The target is a bacterial glutaredoxin family protein.

Target sequence: MAEVIVYSADWCGDCVRAKNFLREHNIPFEERNIMMDAKLAEEVVQYNIEAGLGPKRRIPIILHQGNILSEPSNDELAEEFGIRL

Starting binder sequence: SILGLSREEFIEKAKELLRERLTPDTTDEEIKEILRDVASELAKREIEFDADKISGAIDLYQQPDGRERAINNLAHGIEWHVVQYLDELANN

Backbone model:
Amino acid sequence: MAEVIVYSADWCGDCVRAKNFLREHNIPFEERNIMMDAKLAEEVVQYNIEAGLGPKRRIPIILHQGNILSEPSNDELAEEFGIRL
Amino acid sequence: SILGLSREEFIEKAKELLRERLTPDTTDEEIKEILRDVASELAKREIEFDADKISGAIDLYQQPDGRERAINNLAHGIEWHVVQYLDELANN
């Protein structure tokens, strides 16, 4: 099982940017594409609530080591994964 | 449901409206305006959302063989953001 889970959609530019960042730094992840399963929308809302942002449909959601990153910048990703930019 | 439509019905209606308005020559900025217009028509009210959030599908539309897949992705993006907007309005 992957240590990193990414909730994403193909239409989402921030999702493409975040996934490209992870790939460039050789961080494997499991993608959960919200276009493929309507139930994934509810999961996104719940993770945004848990992250303190309220019942939002903000993506990407990135799960790592019990942390929830909602719409993280590349700087926030670098901090989470210990990457020097 | 979304204003009396299933998710699939909403998405198919969004595709229909997009096909009526998009041409091969439609620019990225024109696509963004069309997205807001289609979303507003489907929501039966003027709505605003950040069309840049759907930029992945906009980029795909400009690729030679990407137009139909882009229309599908644009419609899904519209659905996602219209639902978000309507939920925010209902939340008191």
């Amino acid at each position: 099982m992957a240590e990193v889970i990414v909730y994403s959609a193909d239409w989402c530019g921030d999702c493409v940017r975040a996934k490209n960042f992870l790939r460039e730094h050789n961080i494997p992840f499991e993608e959960r594409n919200i276009m493929m399963d309507a139930k994934l929308a509810e999961e996104v809302v719940q993770y945004n609530i848990e992250a303190g942002l309220g019942p939002k449909r903000r993506i990407p959601i990135i799960l790592h080591q019990g942390n929830i990153l909602s719409e993280p910048s590349n700087d926030e990703l670098a901090e989470e994964f210990g990457i020097r930019l | 449901s979304i204003l009396g439509l299933s998710r699939e019905e909403f998405i198919e209606k969004a595709k229909e409206l997009l096909r009526e308005r998009l041409t091969p020559d439609t620019t990225d900025e024109e696509i963004k305006e069309i997205l807001r217009d289609v979303a507003s028509e489907l929501a039966k009210r003027e709505i605003e959302f950040d069309a840049d959030k759907i930029s992945g599908a906009i980029d795909l539309y400009q690729q030679p063989d990407g137009r139909e897949r882009a229309i599908n992705n644009l419609a899904h993006g519209i659905e996602w953001h219209v639902v978000q907007y309507l939920d925010e309005l209902a939340n008191n």

All structures and outcomes here are computational predictions, with no experimental measurements behind them.

The first trial makes two swaps in the binder's fourth helix, P64E and Q84N. P64 has no lasting contact with the target, while Q84 rests against the target's R57 and hydrogen-bonds to its backbone. The pair is predicted to be damaging. N84 keeps both interactions, E64 stays clear of the target, and the binder's E79 gains a salt bridge to R57, so the contacts don't explain the setback.

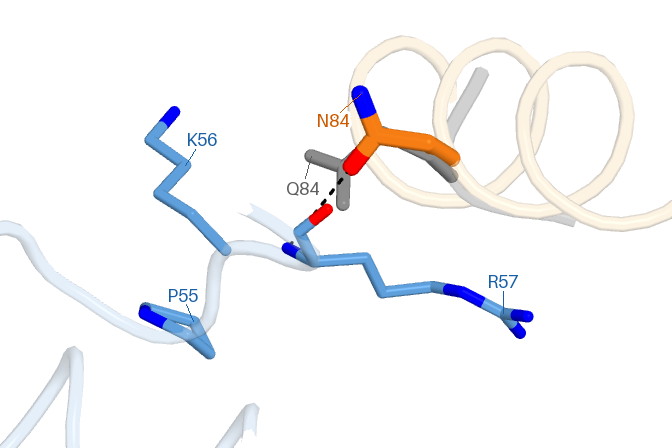
Q84N beside the target's P55, K56 and R57, with the old side chain in gray, the new one in orange and target residues in blue. Only one of the repeated predictions is pictured each time, with dashes for its possible hydrogen bonds; the text goes by what most predictions agree on, which may be fewer bonds.

Next comes K53Q in the third helix, where the lysine forms salt bridges with the target's D14 and E71. This swap is predicted to be damaging. Glutamine only brushes the target's W11, C12 and G13. Losing the positive charge beside two acidic residues probably costs more than a new bridge from the binder's E79 to the target's R57 repays.

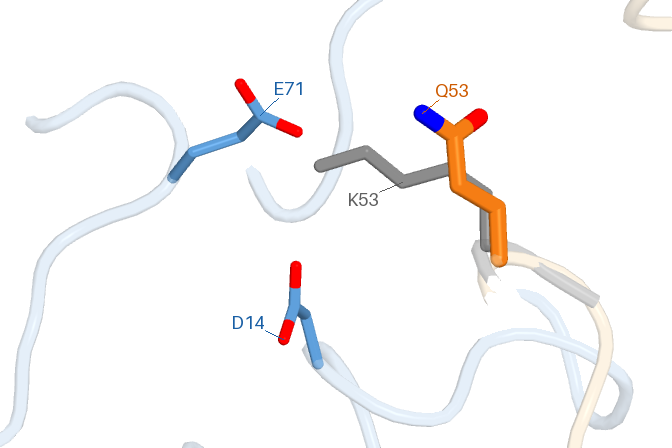
K53Q with the target's D14 and E71.

E79D and H81S arrive together in the fourth helix. E79 grazes the target's R57, and H81 lies against the target's W11. The prediction for the pair is damaging. Neither shorter side chain holds a contact, although the binder's N73 now packs against W11 and bonds to its backbone. Lost packing at 81 is a plausible cause, but the two swaps can't be separated.

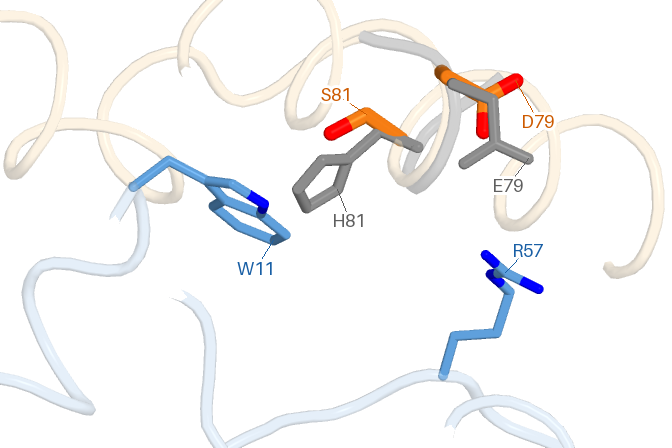
H81S and E79D with the target's W11 and R57.

W80K replaces a fourth-helix tryptophan that nestles among the target's W11, I34, A41, V44 and R57 and hydrogen-bonds to the R57 backbone. It is predicted to be severely damaging, and the model can no longer place the binder reliably. A thin, charged lysine is probably a poor substitute for a broad ring in this mostly hydrophobic pocket.

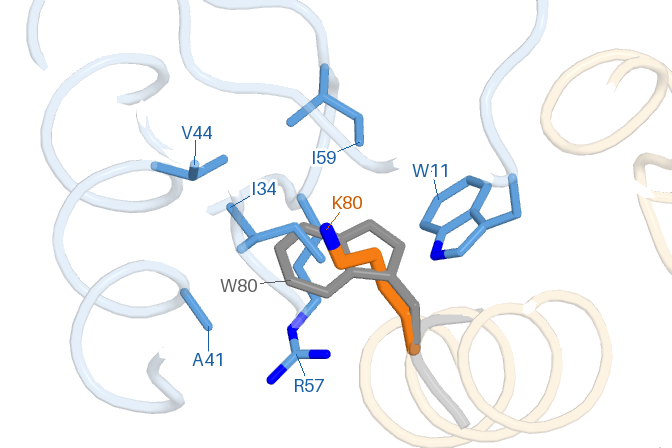
W80K laid onto the earlier design's pose, with the target's W11, I34, A41, V44, R57 and I59.

In the second helix, S40V changes a serine that makes no regular contact with the target. The swap is predicted to be damaging, so the starting design remains the running best. Valine makes no contact either, and the binder's N73 gains a hydrogen bond to the backbone of the target's W11. Nothing at the interface accounts for the decline.

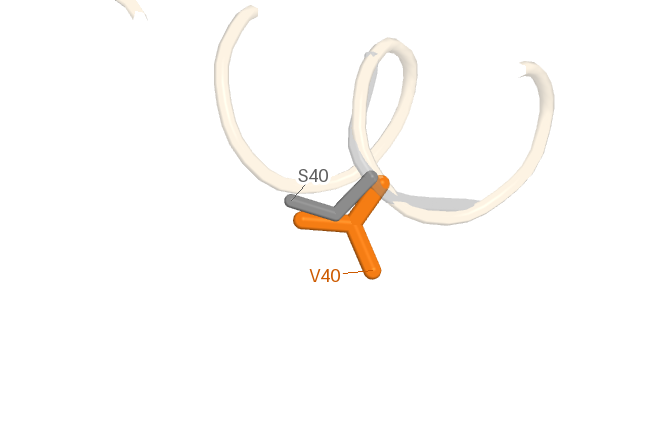
S40V, with no target residue close enough to be drawn.

N72H alters a fourth-helix residue that only skims the target's M35. This one is predicted to be advantageous and joins the running best. Histidine touches M35 just as lightly, so the contacts leave the gain unexplained.

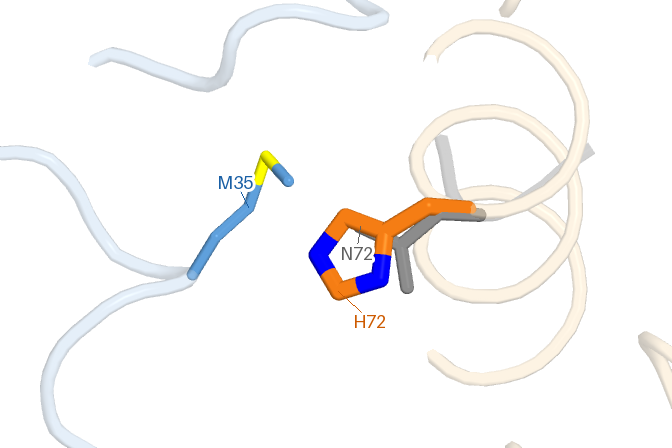
N72H near the target's M35.

G77A adds a methyl group in the fourth helix, where glycine makes faint contact with the target's W11. The addition is predicted to be damaging. Alanine does pack against W11, and it usually suits a helix better than glycine. Perhaps the tryptophan needs that space to settle against the binder.

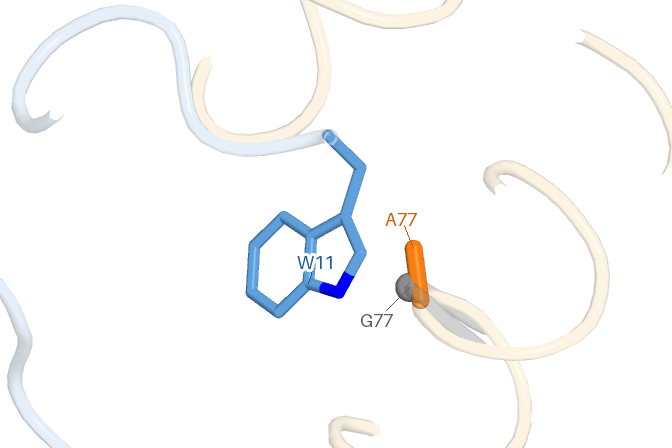
G77A beside the target's W11.

The next trial pairs H81Q with Q84N. In the running best, H81 leans on the target's W11, and Q84 both packs against the target's R57 and bonds to its backbone. Together the swaps are predicted to be severely damaging. Q81 loses hold of W11, N84 keeps its packing but not its hydrogen bond, and the backbone bond between the binder's G56 and W11 disappears. The grip seems to loosen at both sites, with each swap's share unknown.

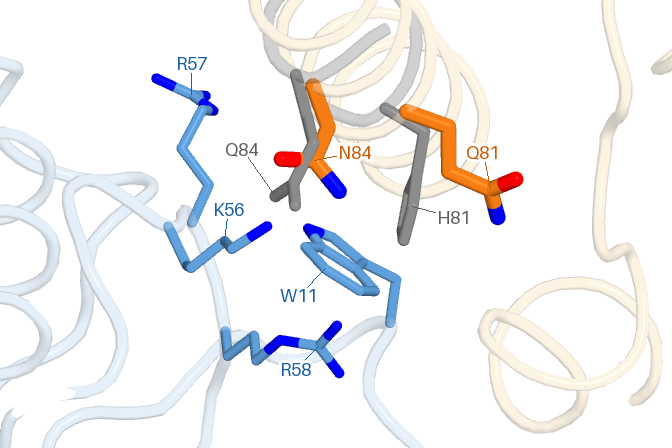
Q84N and H81Q with the target's W11, K56, R57 and R58.

K53R and A57D both fall in the third helix. K53 pairs with the target's D14 and E71, and A57 sits against the target's W11. This combination is predicted to be highly damaging. R53 keeps the E71 bridge and makes a backbone-to-backbone hydrogen bond with the target's G13, but misses D14. D57 trades packing on W11 for a bond to its backbone. Either the missing bridge or a charge beside the tryptophan could be responsible.

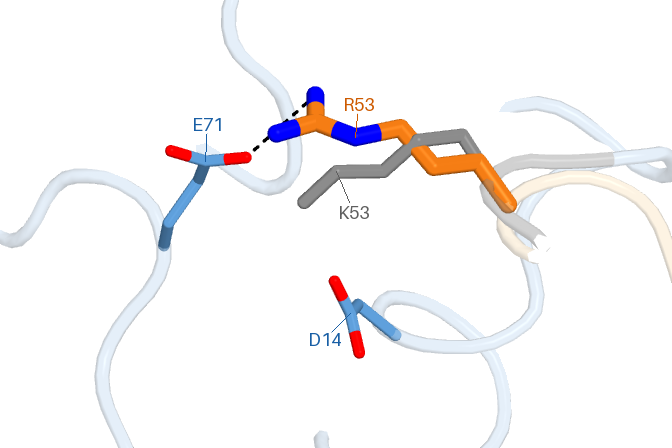
K53R with the target's D14 and E71.

H81F changes the histidine that rests on the target's W11. The swap is predicted to be advantageous, and the running best now carries H72 and F81. Phenylalanine keeps the contact, probably offering the tryptophan a larger, more hydrophobic face. That would also fit the earlier serine and glutamine variants, both of which lost touch with W11.

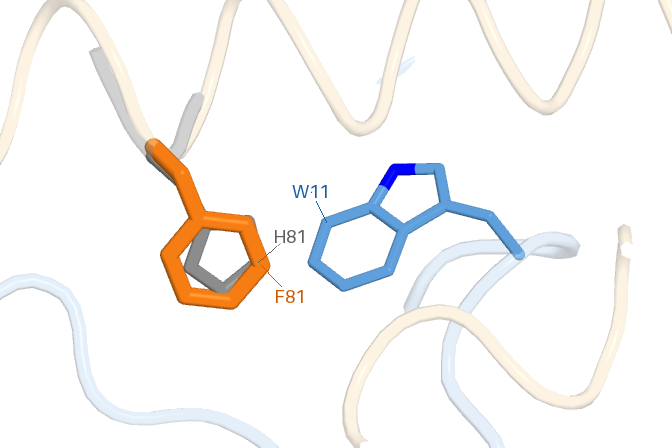
H81F against the target's W11.

A57K and E79P replace an alanine that lies against the target's W11 and a glutamate that just reaches the target's R57. Their joint effect is predicted to be severely damaging, and no dependable binding pose emerges. Lysine may crowd the W11 loop, while proline, lacking a backbone NH, may distort the helix right beside the binder's W80. Either could be enough.

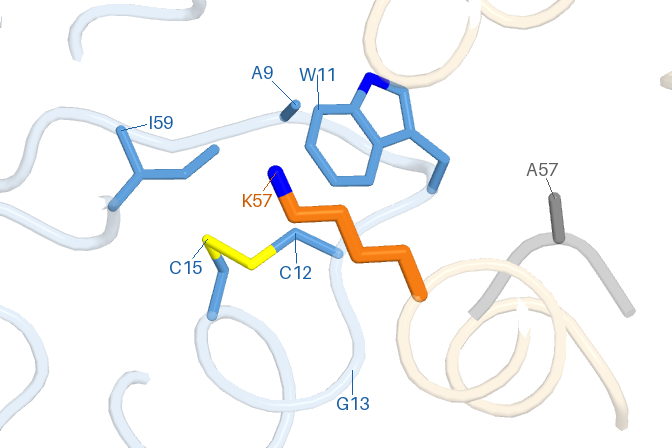
A57K laid onto the earlier design's pose, with the target's A9, W11, C12, G13, C15 and I59.

G56F puts a ring on a third-helix glycine whose backbone hydrogen-bonds to that of the target's W11. It is predicted to be damaging. F56 keeps the bond and packs against the target's W11 and V16. The binder's N73 also engages W11, and its E88 bridges to the target's K56. However, the backbone bond from the binder's K53 to the target's G13 is lost, suggesting that the ring nudges the helix out of position.

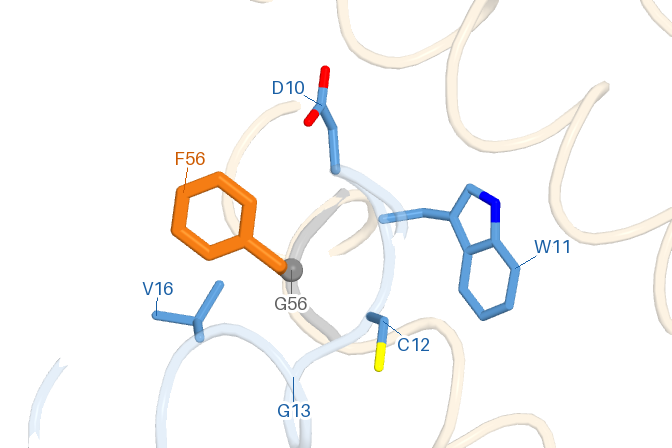
G56F with the target's D10, W11, C12, G13 and V16.

K53R now appears alone. In the running best, this lysine bridges to the target's D14 and E71 and shares a backbone hydrogen bond with the target's G13. Though it preserves the charge, the swap is predicted to be severely damaging. Arginine retains only the E71 bridge. Taken with the glutamine result, this suggests that the site needs both lysine's charge and its slimmer shape.

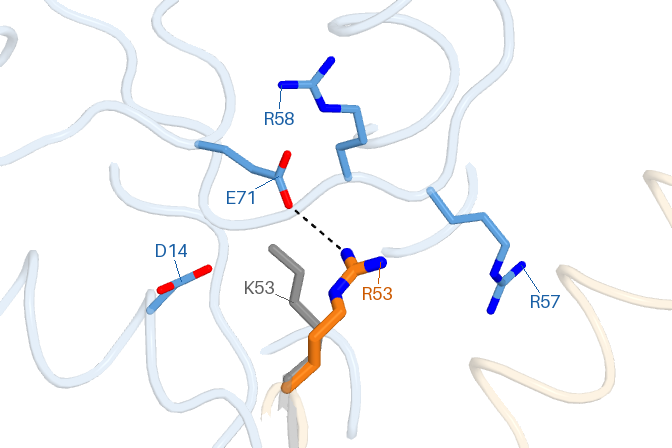
K53R with the target's D14, R57, R58 and E71.

G56R returns to the glycine that bonds to the backbone of the target's W11. Arginine here is predicted to be highly damaging. It keeps that bond and packs against the target's W11 and V16, while the binder's N73 picks up the target's D10 and W11. As with phenylalanine, the bond between the binder's K53 and the target's G13 goes, so a large side chain may again be displacing its neighbours.

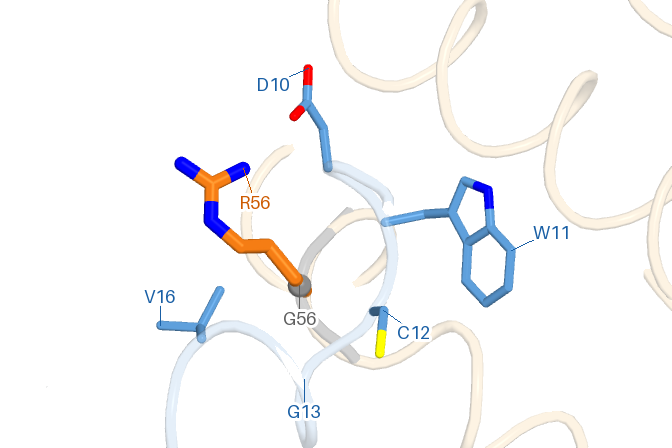
G56R with the target's D10, W11, C12, G13 and V16.

I54M and G56N change two third-helix residues that meet the target's W11, the isoleucine through packing and the glycine through a backbone bond. The pair is predicted to be advantageous, and both swaps enter the running best. M54 still lies against W11. N56 keeps the backbone bond, packs against the target's W11 and V16, and adds a hydrogen bond to the backbone of the target's D10. The link from the binder's K53 to the target's G13 survives. A compact polar residue may fit where larger ones did not, though methionine could also supply the gain.

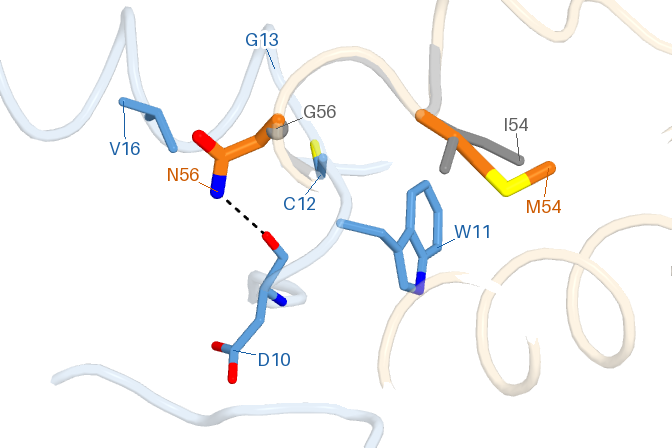
G56N and I54M with the target's D10, W11, C12, G13 and V16.

A57E and E79Y act on the alanine against the target's W11 and the glutamate at the fringe of the target's R57. The outcome is predicted to be severely damaging. E57 still packs against W11, Y79 holds no contact, and the binder's D87 gains a bridge to R57. But the binder's N56 loses its packing and backbone bond with W11, and its R7 loses a bond to the backbone of the target's I34. Glutamate may be prying the loop away, although tyrosine's part is unknown.

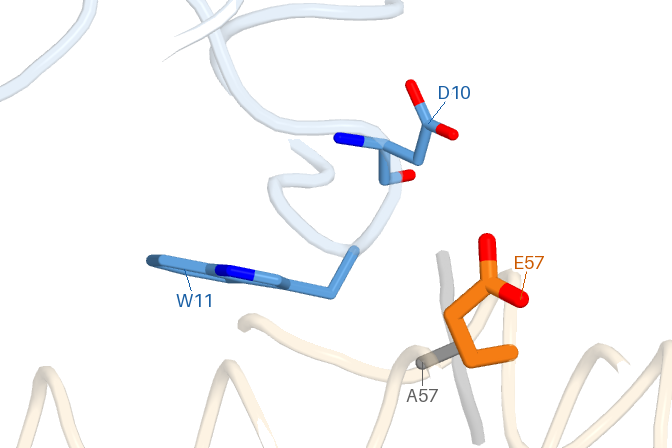
A57E with the target's D10 and W11.

The best design overall carries I54M, G56N, N72H and H81F. It is predicted to be far better than the start, with a confidently modelled interface.

Final binder sequence: SILGLSREEFIEKAKELLRERLTPDTTDEEIKEILRDVASELAKREIEFDADKMSNAIDLYQQPDGRERAIHNLAHGIEWFVVQYLDELANN

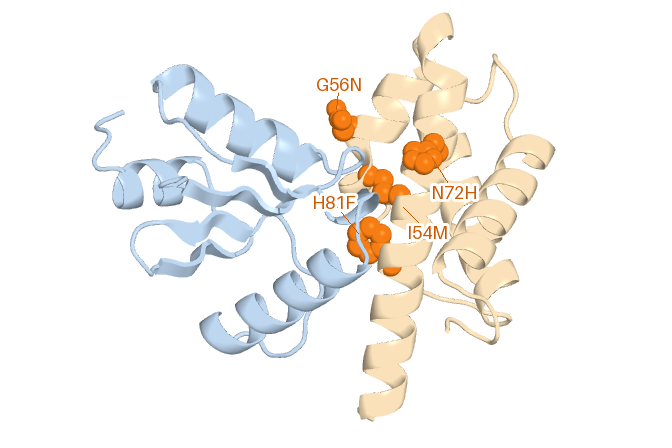
The final complex, with the target in pale blue, the binder in pale orange and the side chains that differ from the start as orange spheres.

The predictions favor a binder that closes snugly around the target's W11, using M54, N56, A57 and a hydrophobic ring at 81, with glycine at 77. They favor tryptophan at 80, filling the pocket formed by the target's W11, I34, A41, V44, R57 and I59. At 53 they favor lysine, which in the final model bridges to the target's E71 and bonds through its backbone to G13. Around this core, the binder's V83 and Q84 rest on the target's R57, E88 pairs with the target's K56, and R7 and H76 meet the stretch from I34 to A38. Histidine is preferred at 72, for reasons that remain unclear.

The predictions disfavor glutamine or arginine at 53, bulky side chains at 56 and lysine at 80. Charged residues at 57, replacements for E79, asparagine at 84 and serine or glutamine at 81 also fared poorly, though only in paired swaps. Extra contacts alone earn little here: the models favor those that leave the fit around the target's W11 and G13 intact.